Side-chain changes in a minibinder against Selenomonas Immunity protein 50

The starting design is an 89-residue minibinder that rests mainly by its second and third helices against Immunity protein 50 from Selenomonas. Every structure and binding effect described here is predicted by computation, not measured.

The target sequence, which may be one domain of the protein: MDIKEDEILWYKITEKHFFIEKLYGGEIPELKGIKIQSLNVNLRKDEKYISSAQLSVIIKGVPKNIPPKWVAREVNGVELVLEILKISGIHIVSSDECESNITIGQSESQITIKLDGEMDGEIICPVEYSYYVENRREKIDNNYLAIKEIRGVMIDT

The starting binder: MRMLYKLASDLFNPEVANIVVELVRAFVKENAGKPHLEERAKNFIRDSLYFAAMLAGNRADEEIDRIVDGVSDDKLRKVAKDVLKDFGL

Here is the predicted structure of the unmutated complex.
Amino acid sequence: MDIKEDEILWYKITEKHFFIEKLYGGEIPELKGIKIQSLNVNLRKDEKYISSAQLSVIIKGVPKNIPPKWVAREVNGVELVLEILKISGIHIVSSDECESNITIGQSESQITIKLDGEMDGEIICPVEYSYYVENRREKIDNNYLAIKEIRGVMIDT
Amino acid sequence: MRMLYKLASDLFNPEVANIVVELVRAFVKENAGKPHLEERAKNFIRDSLYFAAMLAGNRADEEIDRIVDGVSDDKLRKVAKDVLKDFGL
């Protein structure tokens, strides 16, 4: 089935975009030539359980508004841990350690994380919004793609 | 915003505490009128404290997480209500 998708800004998938924008000062990089640190996938065969993944990537370089703590630690990259809370499809081919470009496409029904490079393929998750009812969780519809962690790292050059 | 600044300044220096206030203010401005704003603001305040801890000091990330985790939901809810009051919400 051909699904028409529009490429979206990767950092807009999460309320943590405020943090990313604060770090980069509005000059937020595309996820091009990034280093894939890891992809961990938990595939569940039972309809009762939800399949998920975590994708750890490193953006090379430091953000415009580098925190003093990161300067002291000689940080030279920014690690993002992308959490995919529900997988509706995954197809990944990977060689050795590598760089890939990541783009995020969105249609009415799905978000597609596309990897192009030495890790190549896609991870697909549904579009759904999460609502919290005051002190009472009647339904949690997570944005099934979230930024779990943002941290400064030191990578070997 | 008084309660938010007090909470953040108890944990961080004034520069970092002001960053927390700035982030929460921006969040409320963007999300005013959306459902469940108080609960979402409560959660965003906690996330902003984690972010601020990443910016500040030399403490290990795990220690920072424990400190932020130790702030009760009740306290964060009161802070969120105070923040929203400044916006007439």
């Amino acid at each position: 089935m051909d699904i028409k998708e529009d490429e979206i800004l990767w950092y807009k998938i999460t309320e943590k975009h405020f943090f990313i924008e604060k770090l980069y000062g509005g000059e937020i990089p595309e996820l091009k030539g990034i280093k894939i640190q890891s992809l961990n996938v938990n595939l569940r065969k039972d309809e009762k359980y939800i399949s998920s993944a975590q994708l750890s990537v490193i953006i090379k370089g430091v953000p415009k508004n580098i925190p003093p703590k990161w300067v002291a630690r000689e940080v030279n990259g920014v690690e993002l841990v992308l959490e995919i809370l529900k997988i509706s499809g995954i197809h990944i081919v990977s060689s050795d350690e590598c760089e890939s470009n990541i783009t995020i496409g969105q249609s009415e029904s799905q978000i597609t994380i596309k990897l192009d490079g030495e890790m190549d393929g896609e991870i697909i998750c549904p579009v759904e919004y999460s609502y919290y009812v005051e002190n009472r969780r009647e339904k949690i519809d997570n944005n099934y793609l979230a930024i779990k962690e943002i941290r400064g790292v030191m990578i070997d050059t | 915003m008084r309660m938010l600044y007090k909470l953040a300044s108890d944990l961080f220096n004034p520069e970092v505490a002001n960053i927390v206030v700035e982030l929460v203010r921006a969040f409320v401005k963007e999300n005013a009128g959306k459902p469940h704003l108080e609960e979402r603001a409560k959660n965003f305040i906690r996330d902003s404290l984690y972010f601020a801890a990443m910016l500040a000091g030399n403490r290990a990330d795990e220690e920072i997480d424990r400190i932020v985790d130790g702030v009760s939901d009740d306290k964060l809810r009161k802070v969120a209500k105070d923040v929203l009051k400044d916006f007439g919400l």

Residues belong to the binder unless identified as the target's. L23, A26, F27, F44 and F51 cover a largely nonpolar patch formed by target F18, F19 and L23. At the end of helix 3, M54 meets target W70 and L55 meets target P67. Salt bridges join E22 to target K22, R40 to target E15, and D61 to target K69. Each round mutates the baseline, meaning the best design so far, and only improvements are carried forward.

Round 1. F27Y+E38D adds a hydroxyl to a helix 2 ring lying against target E15 and F18, and shortens a helix 3 glutamate with no steady target contact. Predicted binding is greatly reduced. The variant cannot be placed reliably on the target, so contacts offer no explanation. Burying a hydroxyl may be costly, but either mutation could be responsible.

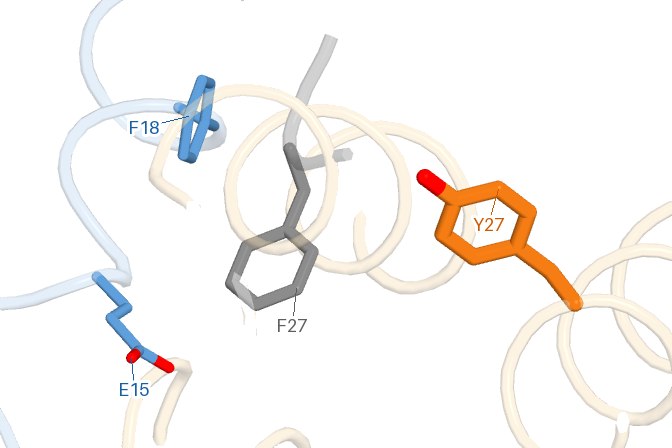
F27Y is laid onto the baseline pose beside target E15 and F18, with the old side chain gray, the new one orange and target residues blue. Throughout, dashed lines are the polar contacts of just the one model drawn; only those that persist from model to model count as bonds in the text.

Round 2. L55Y replaces the leucine touching target P67. The predicted effect is positive, and Y55 enters the baseline. The tyrosine lies against target P67 and P68 and hydrogen-bonds to the backbone of target N65, while M54 also reaches target P67. Aromatic rings stack well on prolines, which, together with the hydrogen bond, probably explains the gain.

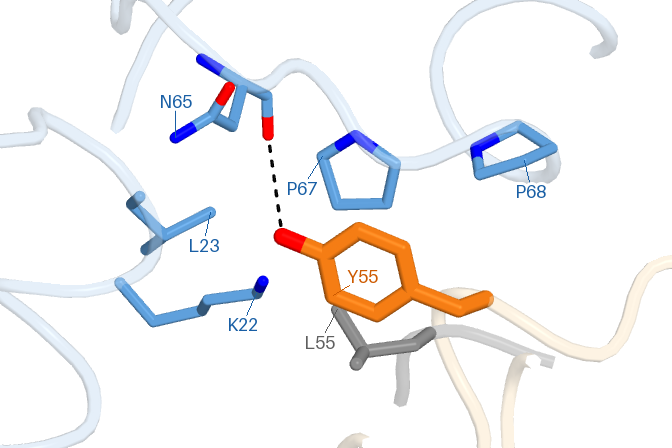
L55Y is shown with target K22, L23, N65, P67 and P68.

Round 3. A56G removes a methyl group in the loop after helix 3, where the alanine's backbone hydrogen-bonds to target K69. The predicted effect is strongly negative. Glycine keeps that bond, but the binder sits differently. Its greater backbone freedom may loosen a turn that helps position the binder.

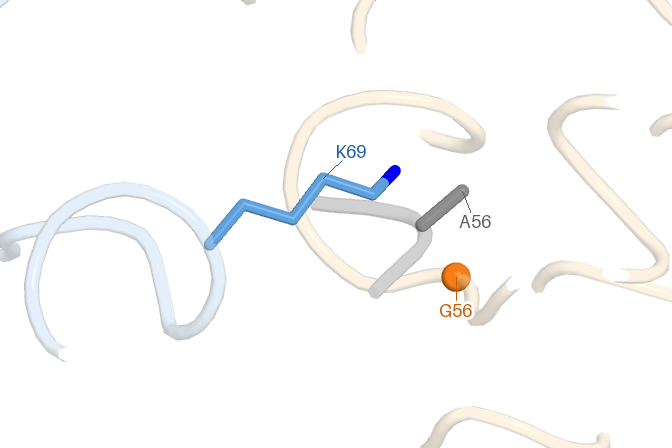
A56G is shown beside target K69.

Round 4. F51V exchanges a helix 3 ring touching target F19, K22 and L23 for a small branched side chain. Predicted binding is sharply reduced. Valine reaches only target F19, and the binder's L23 and F44 lose contact with that residue. M54 and Y55 find new partners nearby, but apparently cannot make up for the missing ring.

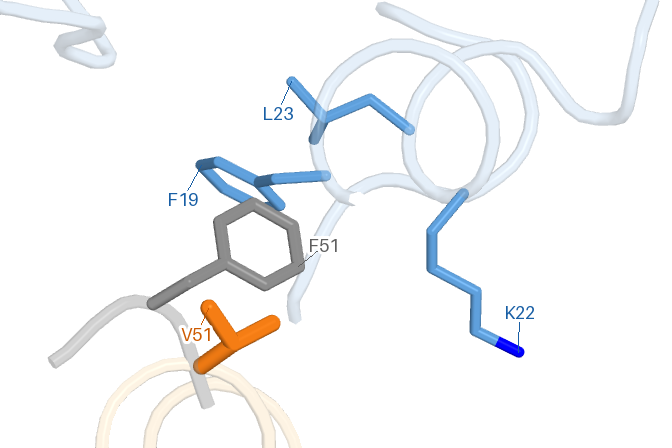
F51V appears with target F19, K22 and L23.

Round 5. F44I+Y55M replaces two helix 3 aromatics: F44 touches target E15, F18 and F19, and Y55 engages target N65, P67 and P68. The pair has a negative predicted effect. I44 retains only target E15, and M55 only target P67. Lost ring contact is a plausible cause at either position.

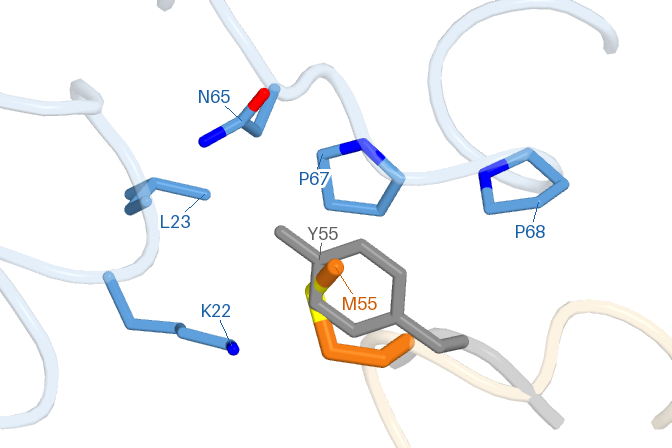
Y55M is shown among target K22, L23, N65, P67 and P68.

Round 6. A53E+M54F alters neighbours in helix 3 whose backbones hydrogen-bond to target K69; M54 also touches target P67 and W70. Predicted binding is improved, and both mutations join the baseline. The new residues keep the same partners, although the E22 salt bridge and the Y55 hydrogen bond disappear. A rigid ring may fit the proline and tryptophan better than flexible methionine, or glutamate may suit the nearby positive charge. The contacts do not decide between these.

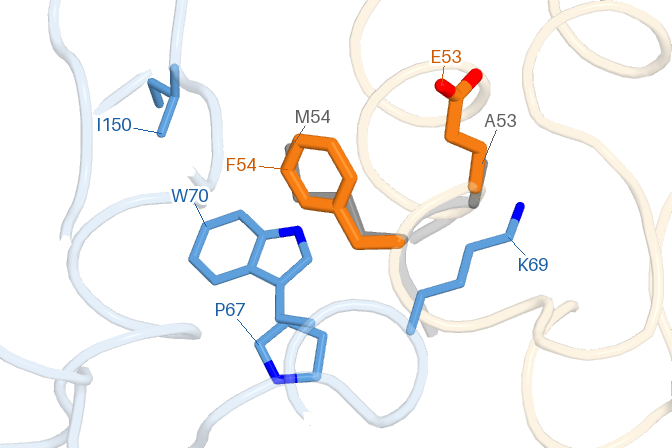
A53E+M54F is shown with target P67, K69, W70 and I150.

Round 7. F27I puts an aliphatic side chain in place of the ring against target E15 and F18. The result is reduced predicted binding. Isoleucine touches the same residues, so the difference may lie in the quality of the fit, with a flat ring better matched to target F18.

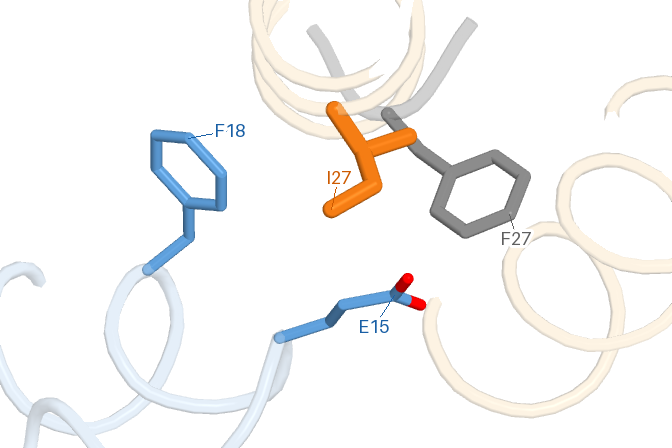
F27I appears beside target E15 and F18.

Round 8. R40Y+F51E replaces the helix 3 arginine, now salt-bridged to target E15 and D141, and the ring covering target F19, K22 and L23. The predicted effect is strongly negative, and no reliable bound arrangement emerges. A carboxylate on a nonpolar patch would be costly to strip of water, though its effect cannot be separated from that of R40Y.

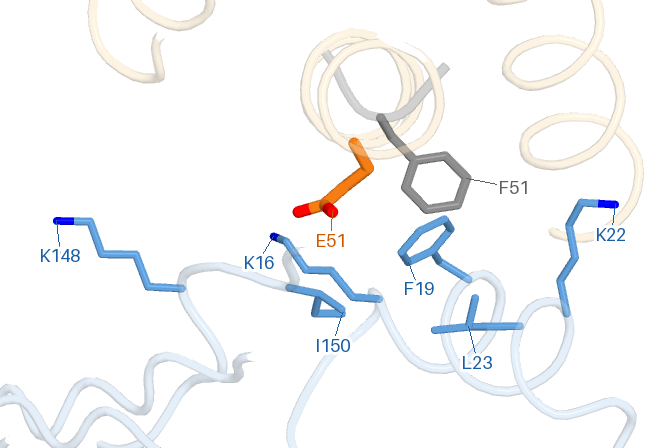
F51E is shown with target K16, F19, K22, L23, K148 and I150.

Round 9. R40N+F51I puts a short amide in place of the arginine paired with target E15 and D141, and isoleucine in place of the ring on target F19, K22 and L23. Predicted binding is greatly reduced. N40 has no steady partner, and I51 reaches only target F19. The binder's L23, F44 and D47 leave that residue as F54 and Y55 come into contact with it. The resemblance to round 4 suggests that hydrophobicity alone is insufficient at position 51.

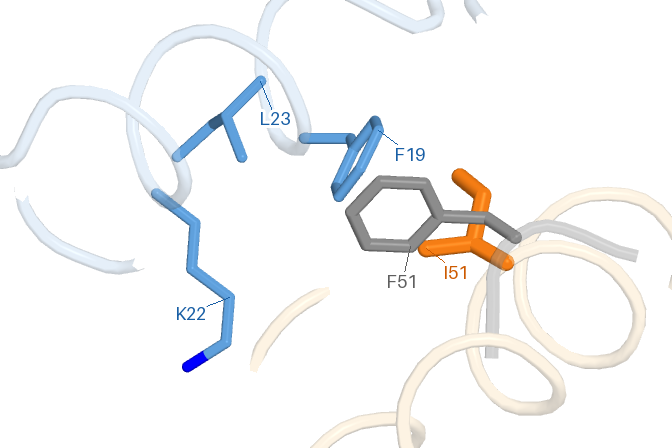
F51I appears with target F19, K22 and L23.

Round 10. N31Q lengthens a helix 2 amide that has no steady contact with the target. Predicted binding is essentially unchanged, and the baseline keeps N31. Glutamine grazes target E15, and P35 gains contact with target I140. These additions are probably too peripheral to matter.

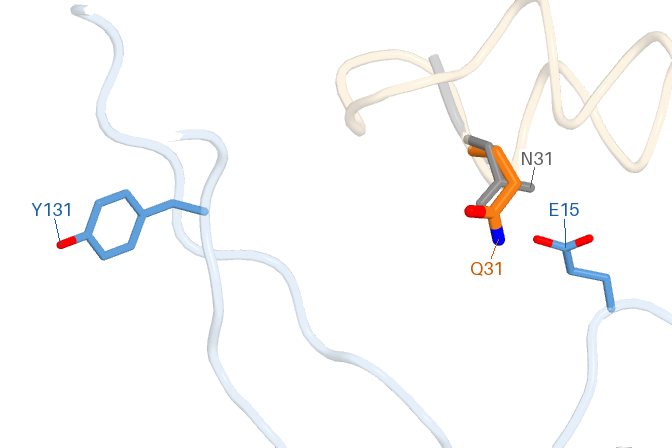
N31Q is shown with target E15 and Y131.

Round 11. D47W+A60W introduces tryptophan at a helix 3 position touching target F19 and at a loop position that just brushes target K69. The predicted effect is negative. W47 touches target K16 and F19, while W60 still only brushes target K69. The E22 salt bridge and Y55 hydrogen bond return, but F44 loses target E15. The contacts give no clear cause; either bulky ring may be awkward to accommodate.

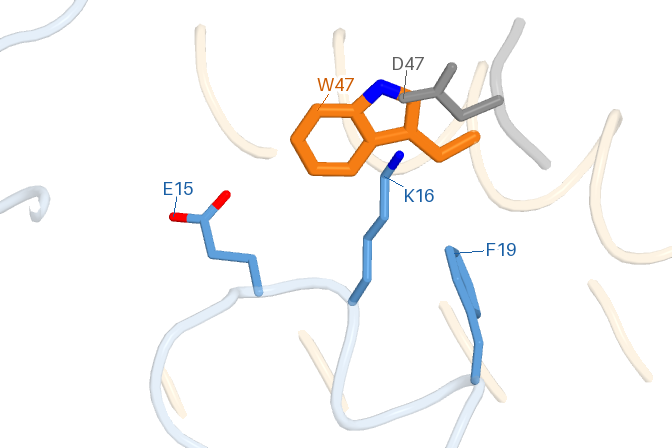
D47W appears beside target E15, K16 and F19.

Round 12. F54I replaces the ring resting on target P67 and W70, at a position whose backbone bonds to that of target K69. The predicted effect is about neutral, so F54 stays. Isoleucine preserves these contacts, although F44 loses target E15. This site seems to accept nonpolar bulk without requiring an aromatic ring.

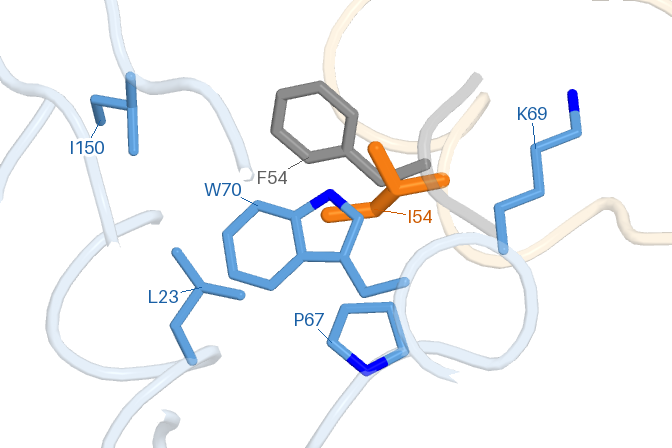
F54I is shown among target L23, P67, K69, W70 and I150.

Round 13. R40M+G57A removes the charge paired with target E15 and D141 and adds a methyl to a loop glycine in faint contact with target K69. This leaves predicted binding about unchanged, and neither mutation is kept. M40 has no steady partner, and A57 grazes target P68 and K69. Unless alanine compensates, the salt bridges contribute little, which points toward position 51 as the likelier source of the losses in rounds 8 and 9.

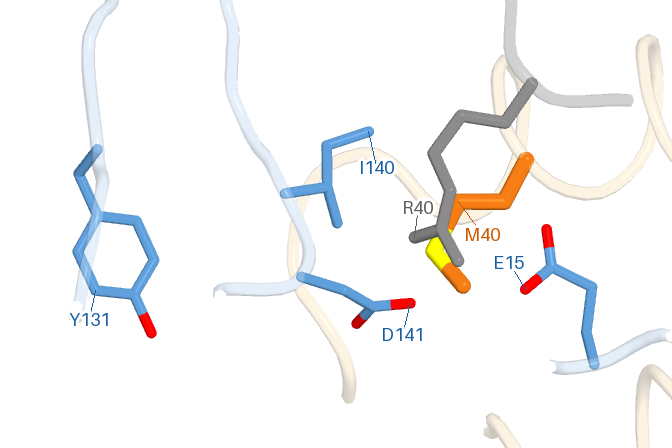
R40M is shown with target E15, Y131, I140 and D141.

Round 14. A26W+F44Y enlarges the helix 2 alanine against target F18 and adds a hydroxyl to the ring touching target E15, F18 and F19. Together they have a strongly negative predicted effect. W26 touches target F18, but Y44 and F27 both lose it. The tryptophan may crowd these rings away, or the hydroxyl may fit poorly among nonpolar neighbours.

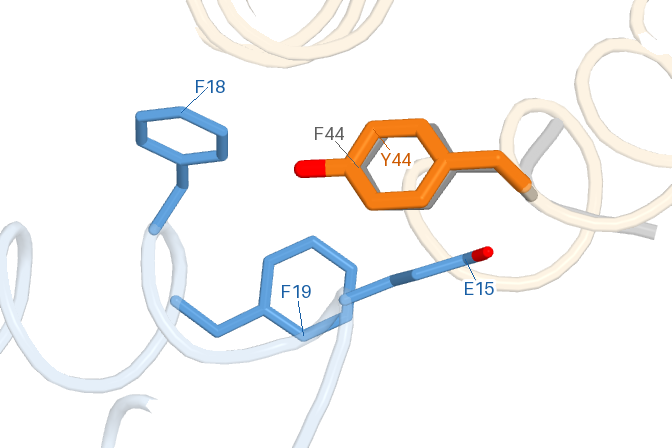
F44Y appears with target E15, F18 and F19.

Round 15. F51W+F54L enlarges the ring on target F19, K22 and L23 and substitutes leucine for the ring on target P67 and W70. Predicted binding is reduced. L54 keeps its predecessor's contacts, whereas W51 loses target K22 and F44 loses target E15. Since position 54 tolerates isoleucine, an oversized W51 is the likelier cause, though it is not tested alone.

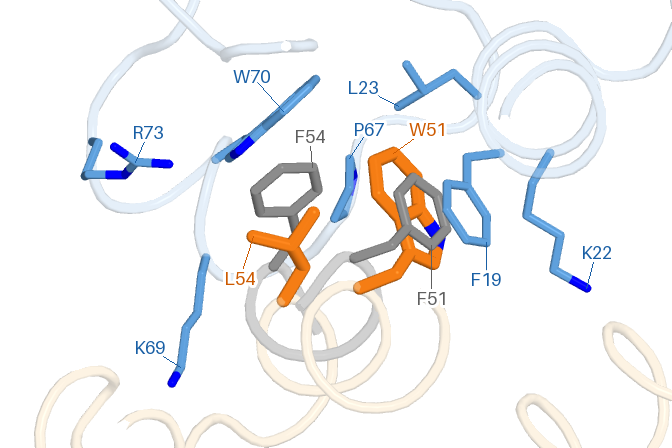
F51W+F54L is shown with target F19, K22, L23, P67, K69, W70 and R73.

Round 16. F54R puts a long, charged side chain in place of the ring against target P67 and W70. The predicted effect is strongly negative. Arginine forms a salt bridge with target E149 and a backbone hydrogen bond to target W70, but gives up the nonpolar contacts and the backbone bond to target K69. Y55 also loses target P68, and D61 its salt bridge to target K69. The new ion pair apparently cannot repay this disruption.

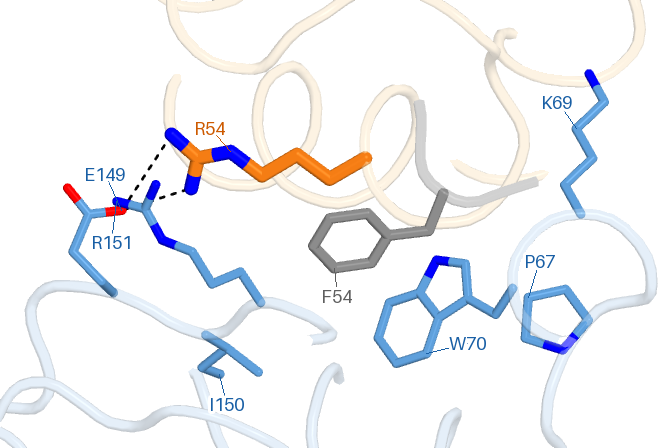
F54R appears among target P67, K69, W70, E149, I150 and R151.

The best design overall carries A53E+M54F+L55Y, from rounds 2 and 6. Its predicted binding is greatly improved over the start, and its interface is modelled with confidence.

The final binder: MRMLYKLASDLFNPEVANIVVELVRAFVKENAGKPHLEERAKNFIRDSLYFAEFYAGNRADEEIDRIVDGVSDDKLRKVAKDVLKDFGL

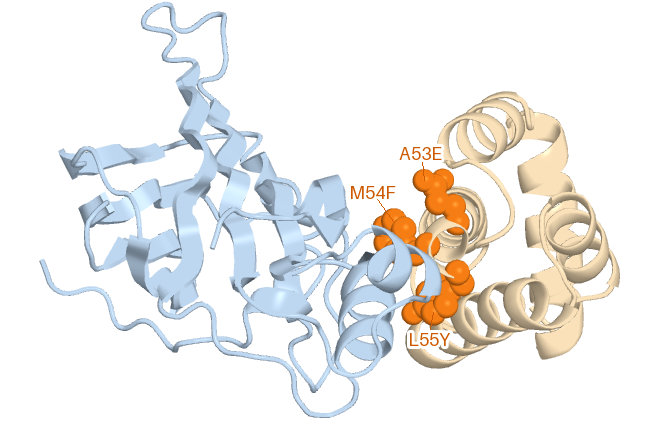
The whole final complex has the target in pale blue, the binder in pale orange and the side chains that differ from the start as orange spheres.

The predictions favor a binder that covers two neighbouring surfaces. On target F18, F19 and L23, they favor phenylalanine at binder positions 27 and 51 and, on the evidence of paired mutations only, phenylalanine at 44 with a small residue at 26. On target P67, P68 and W70, they favor tyrosine at 55 and a nonpolar side chain such as phenylalanine or isoleucine at 54. E53 accompanies a gain, but its own share is unknown. Beside these, the backbones of E53, F54, A56 and R59 hydrogen-bond to target K69, and D61 pairs with target K69 and R73.

The predictions disfavor shrinking F51, placing arginine at 54 or putting glycine at 56. Paired mutations also counsel caution about a charge at 51, hydroxyls on F27 or F44, and added tryptophans. The R40 salt bridges appear dispensable, and extra contacts at the rim bring little. Predicted binding to this target appears to rest chiefly on nonpolar side chains of closely matched size and shape.